The binder covers a patch of the target where a short loop runs into a helix. The helix presents valine and tyrosine among charged side chains, and a second loop carrying proline and arginine lies to one side. The target is a transcriptional repressor from Oceanidesulfovibrio, and the binder is an 86-residue minibinder of three helices. All structures and effects here come from computation, not from experiment.

Target sequence: MNTRDHTPHDLLADAGIEDTPLRHLVVRLLAEADRPLAALDILERVRREQSINKVSLYRILDLLVEHGLVRRLSSPAPPDRAFRYCLPGGGKPHHCHFYCTRCRRMECLDCSEAPALLERLAGERGLVVMSSDIRLDGLCEECARETAPQVREAN

Starting binder: PTKEERRAQRYRETKAYAQGESLRDAELDLEYLKKQIEGYRQILEAAARGEAGGLTEEDIRFYQEEYEEFLDMKATTEEVIREKKQ

Each mutant is built on and compared with the parent, meaning the best design so far.

The first mutant is E21→M, in a binder loop where the glutamate only grazes target S56. The change seems to hurt predicted binding. The mutant cannot be placed on the target with confidence, and so faint an original contact does not explain why.

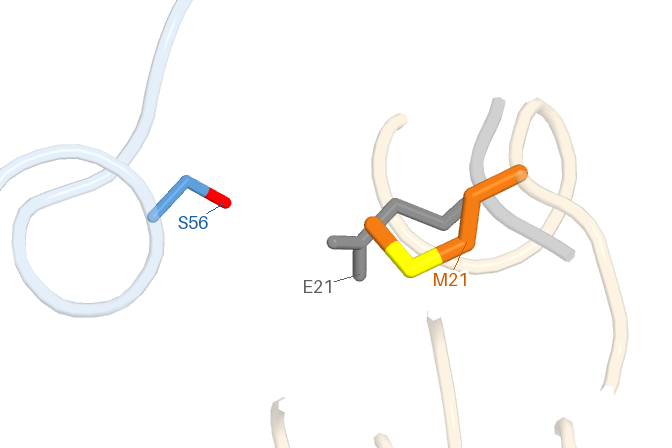
E21→M beside target S56, with the old side chain in gray, the new one in orange and the target in blue. Here and below, any dashes link polar atoms that lie close in one sampled model; a bond that most other predictions lack is treated as absent in the text.

L33→F alters a helix 2 leucine that rests against target V55. By the calculation, it appears to compromise binding severely. No reliable binding arrangement emerges. Both side chains are hydrophobic, so the likely problem is shape or size, with too little room for a rigid ring beside the valine.

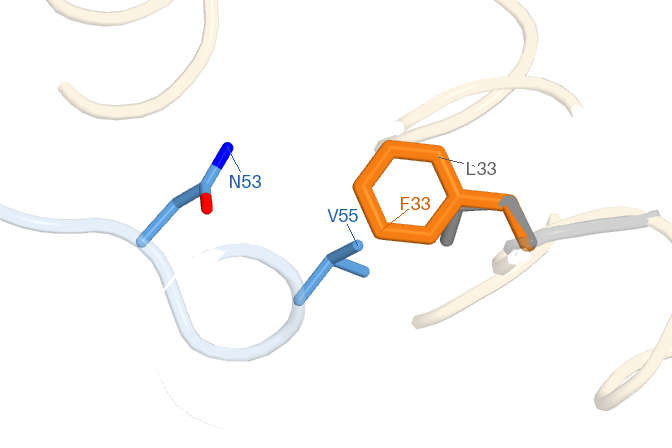
L33→F laid onto the parent's pose, near target N53 and V55.

F62→V changes a helix 3 ring that lies against target R81. If it is applied, binding is predicted to go down. The complex becomes uncertain. Valine cannot offer arginine a flat face, and its branching near the backbone suits a helix poorly, so either effect could contribute.

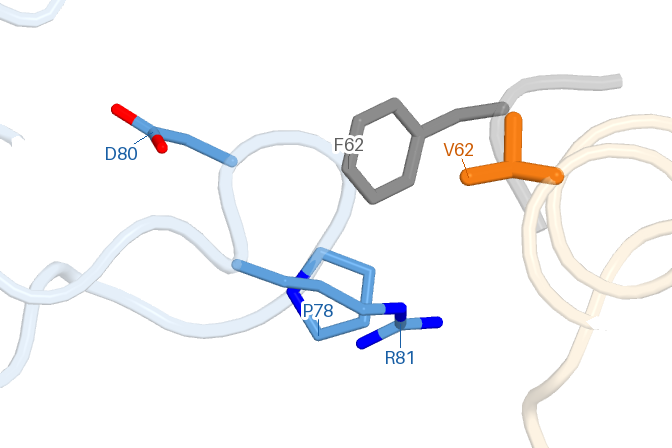
F62→V with target P78, D80 and R81.

D25→N removes a charge from helix 2, where the aspartate just reaches target R59. Bearing this swap, the binder is expected to hold the target less strongly. There is no dependable structure to inspect. Since the shape hardly changes, a lost attraction to the arginine is a plausible cause.

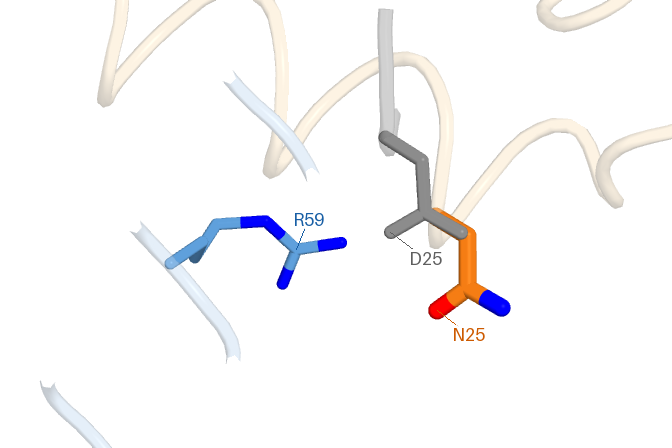
D25→N next to target R59.

Y32→F + M73→H + T77→Y spans helices 2 and 3. Binder Y32 lies across target V55, Y58 and R59, binder M73 meets target N53 and V55, and binder T77 has no steady partner. Swap in all three and the design ends up a weaker binder in the prediction. Its placement is unresolved, and this mutant alone cannot assign the loss to any one swap.

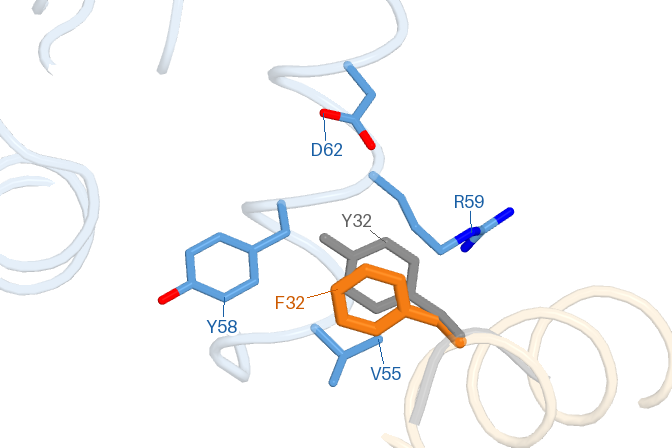
Y32→F overlaid on the parent's pose, among target V55, Y58, R59 and D62.

L33→R + F62→Y + M73→N replaces the binder residues touching target V55, target R81 and the target N53/V55 pair, respectively. The combination seems to hurt modelled binding badly. It yields no trustworthy complex. Putting polar groups in place of two hydrophobic neighbors of the valine is probably costly, though the effects are not separated. The starting design remains the parent.

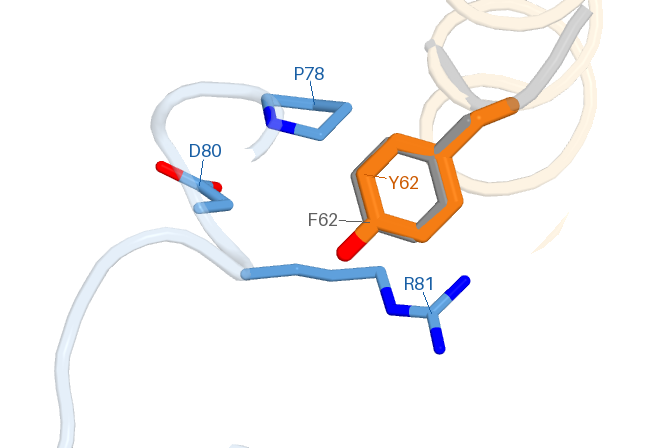
F62→Y superimposed on the parent's pose, with target P78, D80 and R81.

Y32→F + Q36→L + T77→Y removes the hydroxyl from the ring over target V55, Y58 and R59, and changes two polar binder residues that make no lasting contact. In the modelling, the set appears to boost binding greatly, and it becomes the parent.

Binder F32 keeps the old partners and adds target D62. One turn along, binder L36 settles against target Y58. Binder Y77 hydrogen-bonds to target N53 and leans on target V55, while the unchanged binder Y63 now meets target R81. The gain probably reflects fuller burial of the target's valine and tyrosine, along with the new hydrogen bond, but no single swap can take the credit.

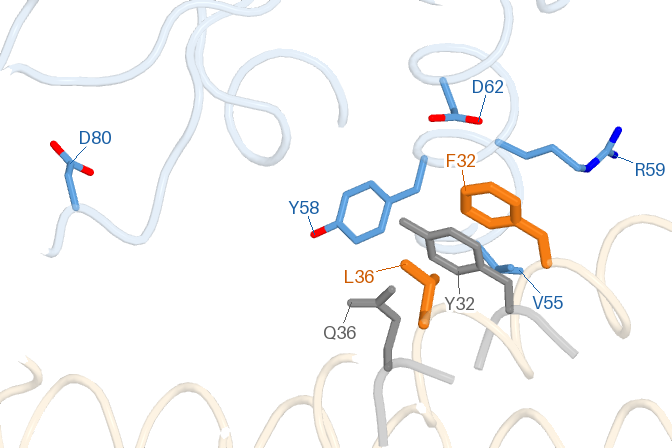
Y32→F + Q36→L with target V55, Y58, R59, D62 and D80.

M73→H now comes alone, at the helix 3 methionine that covers target N53 and V55. If it is applied to the new parent, computed binding falls sharply. Histidine only brushes target V55. Binder F32, Y63 and E69 also lose their packing against target V55, R81 and K54, respectively. A flexible, nonpolar chain seems to fit here as a polar ring cannot, which may also account for the earlier triple containing this swap.

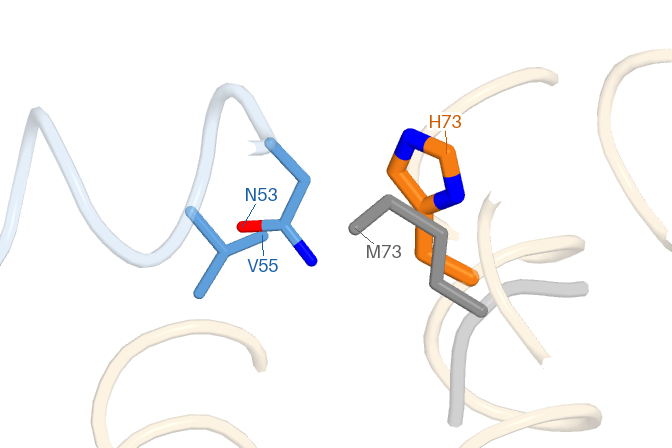
M73→H beside target N53 and V55.

L55→Y + E66→P + M73→A changes a binder loop leucine with no steady contact, a helix 3 glutamate salt-bridged to target K54, and the same methionine. Bearing these swaps, the binder is predicted to bind less strongly. Binder Y55 reaches target R81, but the proline and alanine find no partner, and binder E69 and F70 stop packing against target K54. Proline may distort the helix and alanine may leave a gap, together outweighing the new contact.

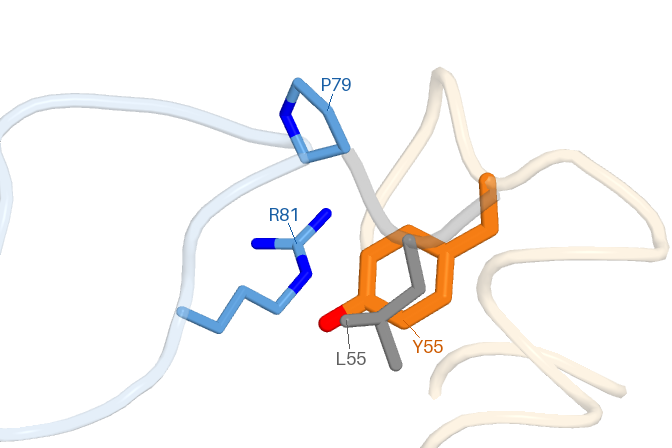
L55→Y on the binder, near target P79 and R81.

F32→W enlarges the binder ring that spans target V55, Y58, R59 and D62. Swap it in and the modelled binder ends up weaker. Tryptophan keeps target R59 and D62 but leaves the valine and tyrosine, and a new contact between binder D59 and target P78 does not compensate. The larger ring apparently cannot sit on the hydrophobic part of the site.

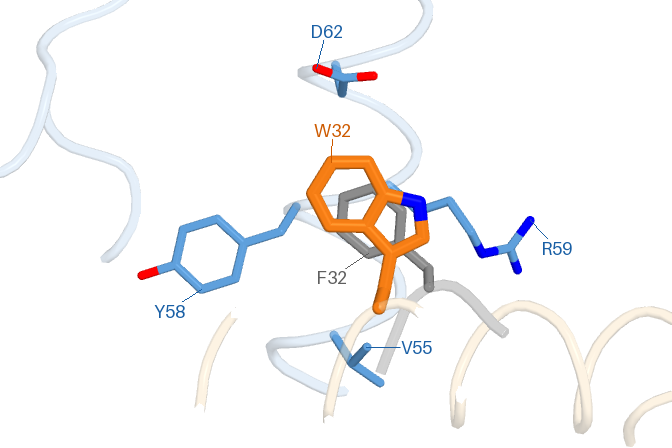
F32→W among target V55, Y58, R59 and D62.

F62→E puts an acid in place of the ring against target R81. The change seems to do nothing to predicted binding, and the parent stays. Glutamate forms no steady contact, despite the opposite charge nearby. The ring therefore looks dispensable in this parent. The earlier loss with valine may reflect its poor fit to a helix, or a starting interface with less support elsewhere.

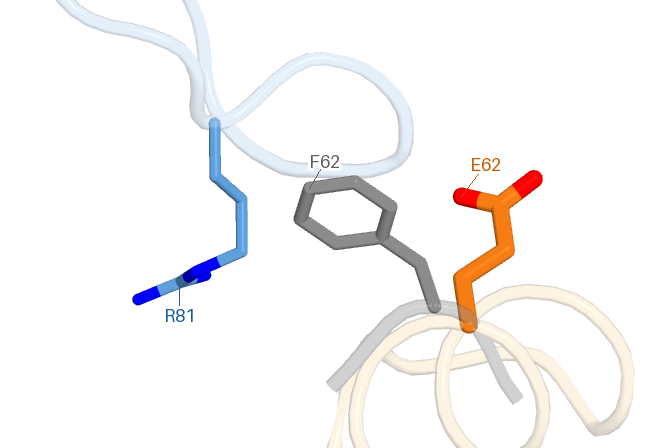
F62→E next to target R81.

Y17→F + E66→K + Y77→L edits helices 1 and 3. Binder Y17 lies along target S51, I52, N53 and S56, hydrogen-bonding to the last. Binder E66 pairs with target K54, and binder Y77 engages target N53 and V55. By the calculation, the combination appears to compromise binding heavily.

Binder F17 keeps the packing without the hydrogen bond, binder K66 brings positive charge close to target K54, and binder L77 makes no stable contact. Binder D29 and F32 also slip off target V55, and binder L36 off target Y58. Repulsion and lost hydrogen bonds are both likely costs, in unknown proportions.

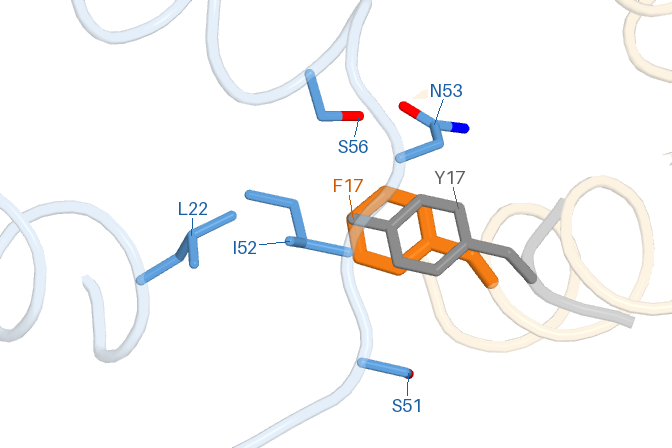
Y17→F with target L22, S51, I52, N53 and S56.

E66→N + E69→D + Y77→K alters both glutamates that pair with target K54, plus the tyrosine on target N53 and V55. If these swaps are applied, binding is expected to drop steeply. The position of the binder is too uncertain to read contacts. Neutralizing one acid, shortening another and replacing a ring with lysine plausibly leaves helix 3 a poor match for this basic surface.

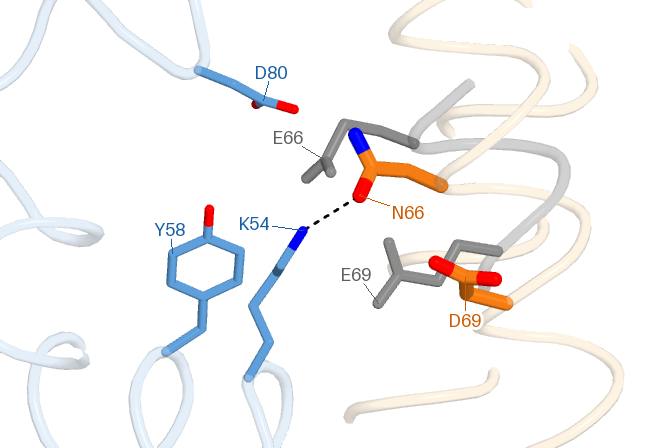
E66→N + E69→D near target K54, Y58 and D80.

F62→M returns to the ring beside target R81. Bearing methionine there, the binder has about the same computed strength, and the swap is not kept. The new side chain has no steady partner. Binder D59 loses its salt bridge to target R81, binder Y63 leaves that arginine, and binder E66 loses its bridge to target K54. These contacts seem to count for little here, perhaps because exposed charges are well satisfied by water.

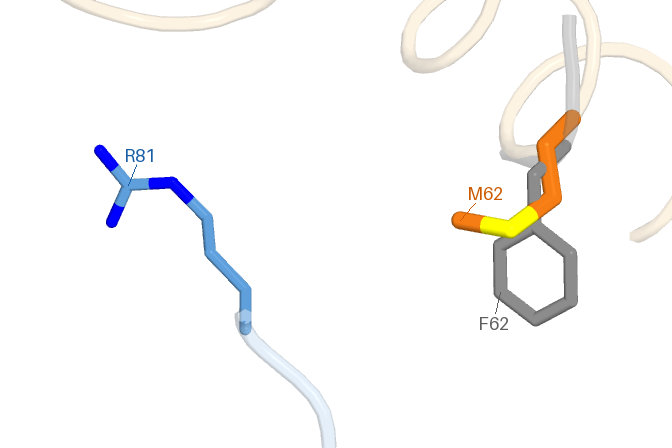
F62→M beside target R81.

L33→A trims the helix 2 leucine that touches target V55. Swap it in and the design ends up a stronger binder by prediction, so it becomes the parent.

Alanine itself hardly reaches the valine. Elsewhere, binder T14 gains packing and a backbone hydrogen bond with target N53, and binder D25 forms a salt bridge with target R59. Binder Y17 gives up its hydrogen bond to target S56, and binder E69 its packing on target K54. A small, helix-friendly residue may let the binder seat itself better, which would also fit the large losses with phenylalanine and with the triple that placed arginine here.

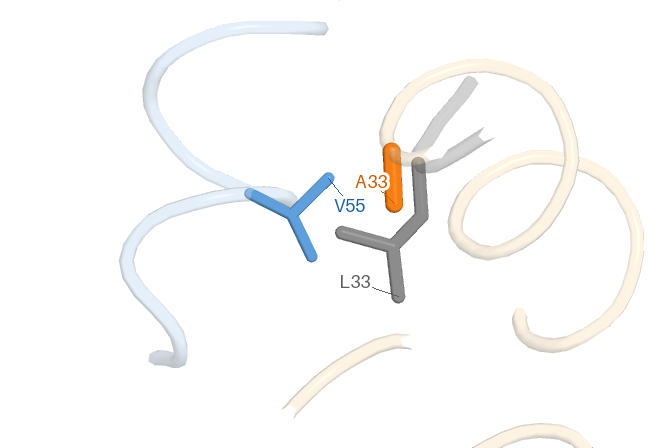
L33→A next to target V55.

Y17→L + D25→F + D59→N replaces the tyrosine along target S51, I52, N53 and S56, and the aspartates paired with target R59 and R81. In the modelling, the set appears neutral for binding, and the parent is unchanged. Binder L17 keeps all but target S56, binder F25 rests on target T20, and binder N59 hydrogen-bonds to the backbone of target P79. Binder R24 also gains a salt bridge to target E18. New contacts may offset the lost ones, so the swaps need not be neutral individually.

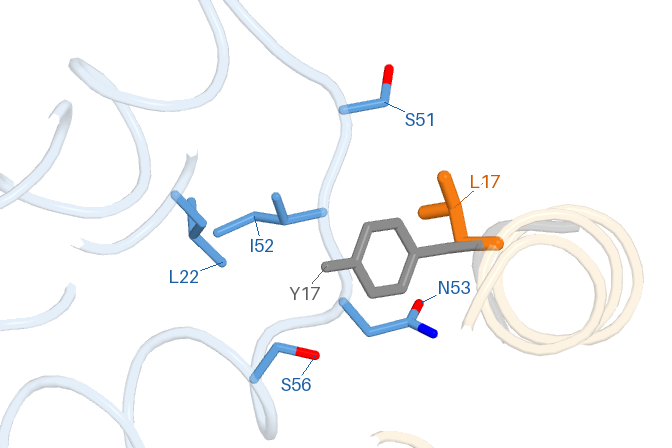
Y17→L with target L22, S51, I52, N53 and S56.

L36→R introduces a charge where helix 2 meets target Y58. If it is applied, predicted binding goes down. Arginine still lies against the tyrosine, but binder D25 loses its bridge to target R59 and binder M73 comes away from target N53. A long, positive side chain on this already basic face may shift the binder slightly, where compact leucine does not.

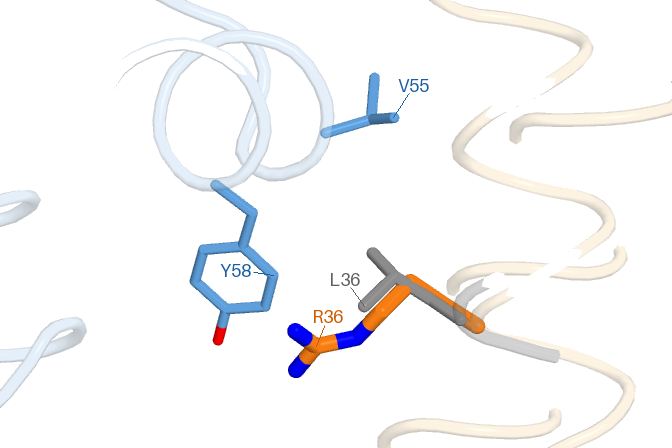
L36→R near target V55 and Y58.

The best design overall carries Y32→F + L33→A + Q36→L + T77→Y. It is predicted to bind far better than the start, and its interface is modelled with confidence.

Final binder: PTKEERRAQRYRETKAYAQGESLRDAELDLEFAKKLIEGYRQILEAAARGEAGGLTEEDIRFYQEEYEEFLDMKATYEEVIREKKQ

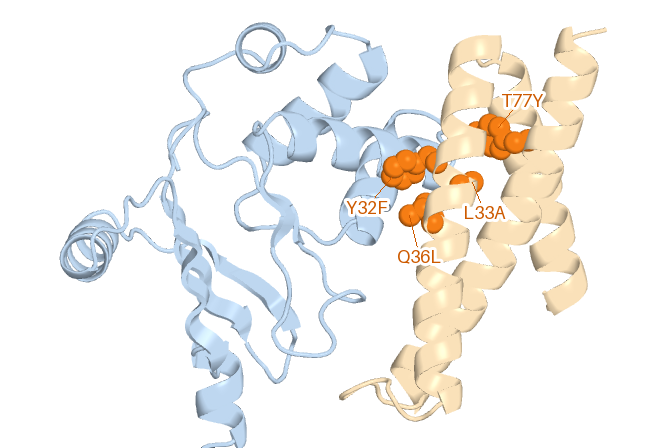
The whole final complex, with the target in pale blue, the binder in pale orange and the side chains that differ from the start as orange spheres.

The predictions favor a closely fitted hydrophobic cover over target V55 and Y58, supplied by binder F32, L36, F70, M73 and Y77. Single swaps support phenylalanine over tryptophan at binder position 32, leucine over arginine at 36, and especially methionine over histidine at 73. Position 33 does best with a small side chain. Tyrosine at 77 offers both packing and a hydrogen bond to target N53, although its contribution is never isolated.

Around that center, the favored design answers positive charge with acids: binder D25 and D29 face target R59, and binder E66 and E69 face target K54, though not every bridge appears essential. Binder T14 and Y17 cover the loop around target N53. The edge near target R81 is more forgiving once the center is filled out, accepting glutamate or methionine at binder position 62.

The predictions argue against bulk at binder position 33, an oversized ring at 32, positive charge at 36, and short or polar side chains at 73. On the weaker evidence of combined swaps, they also discourage proline or lysine at 66 and giving up the tyrosine at 77.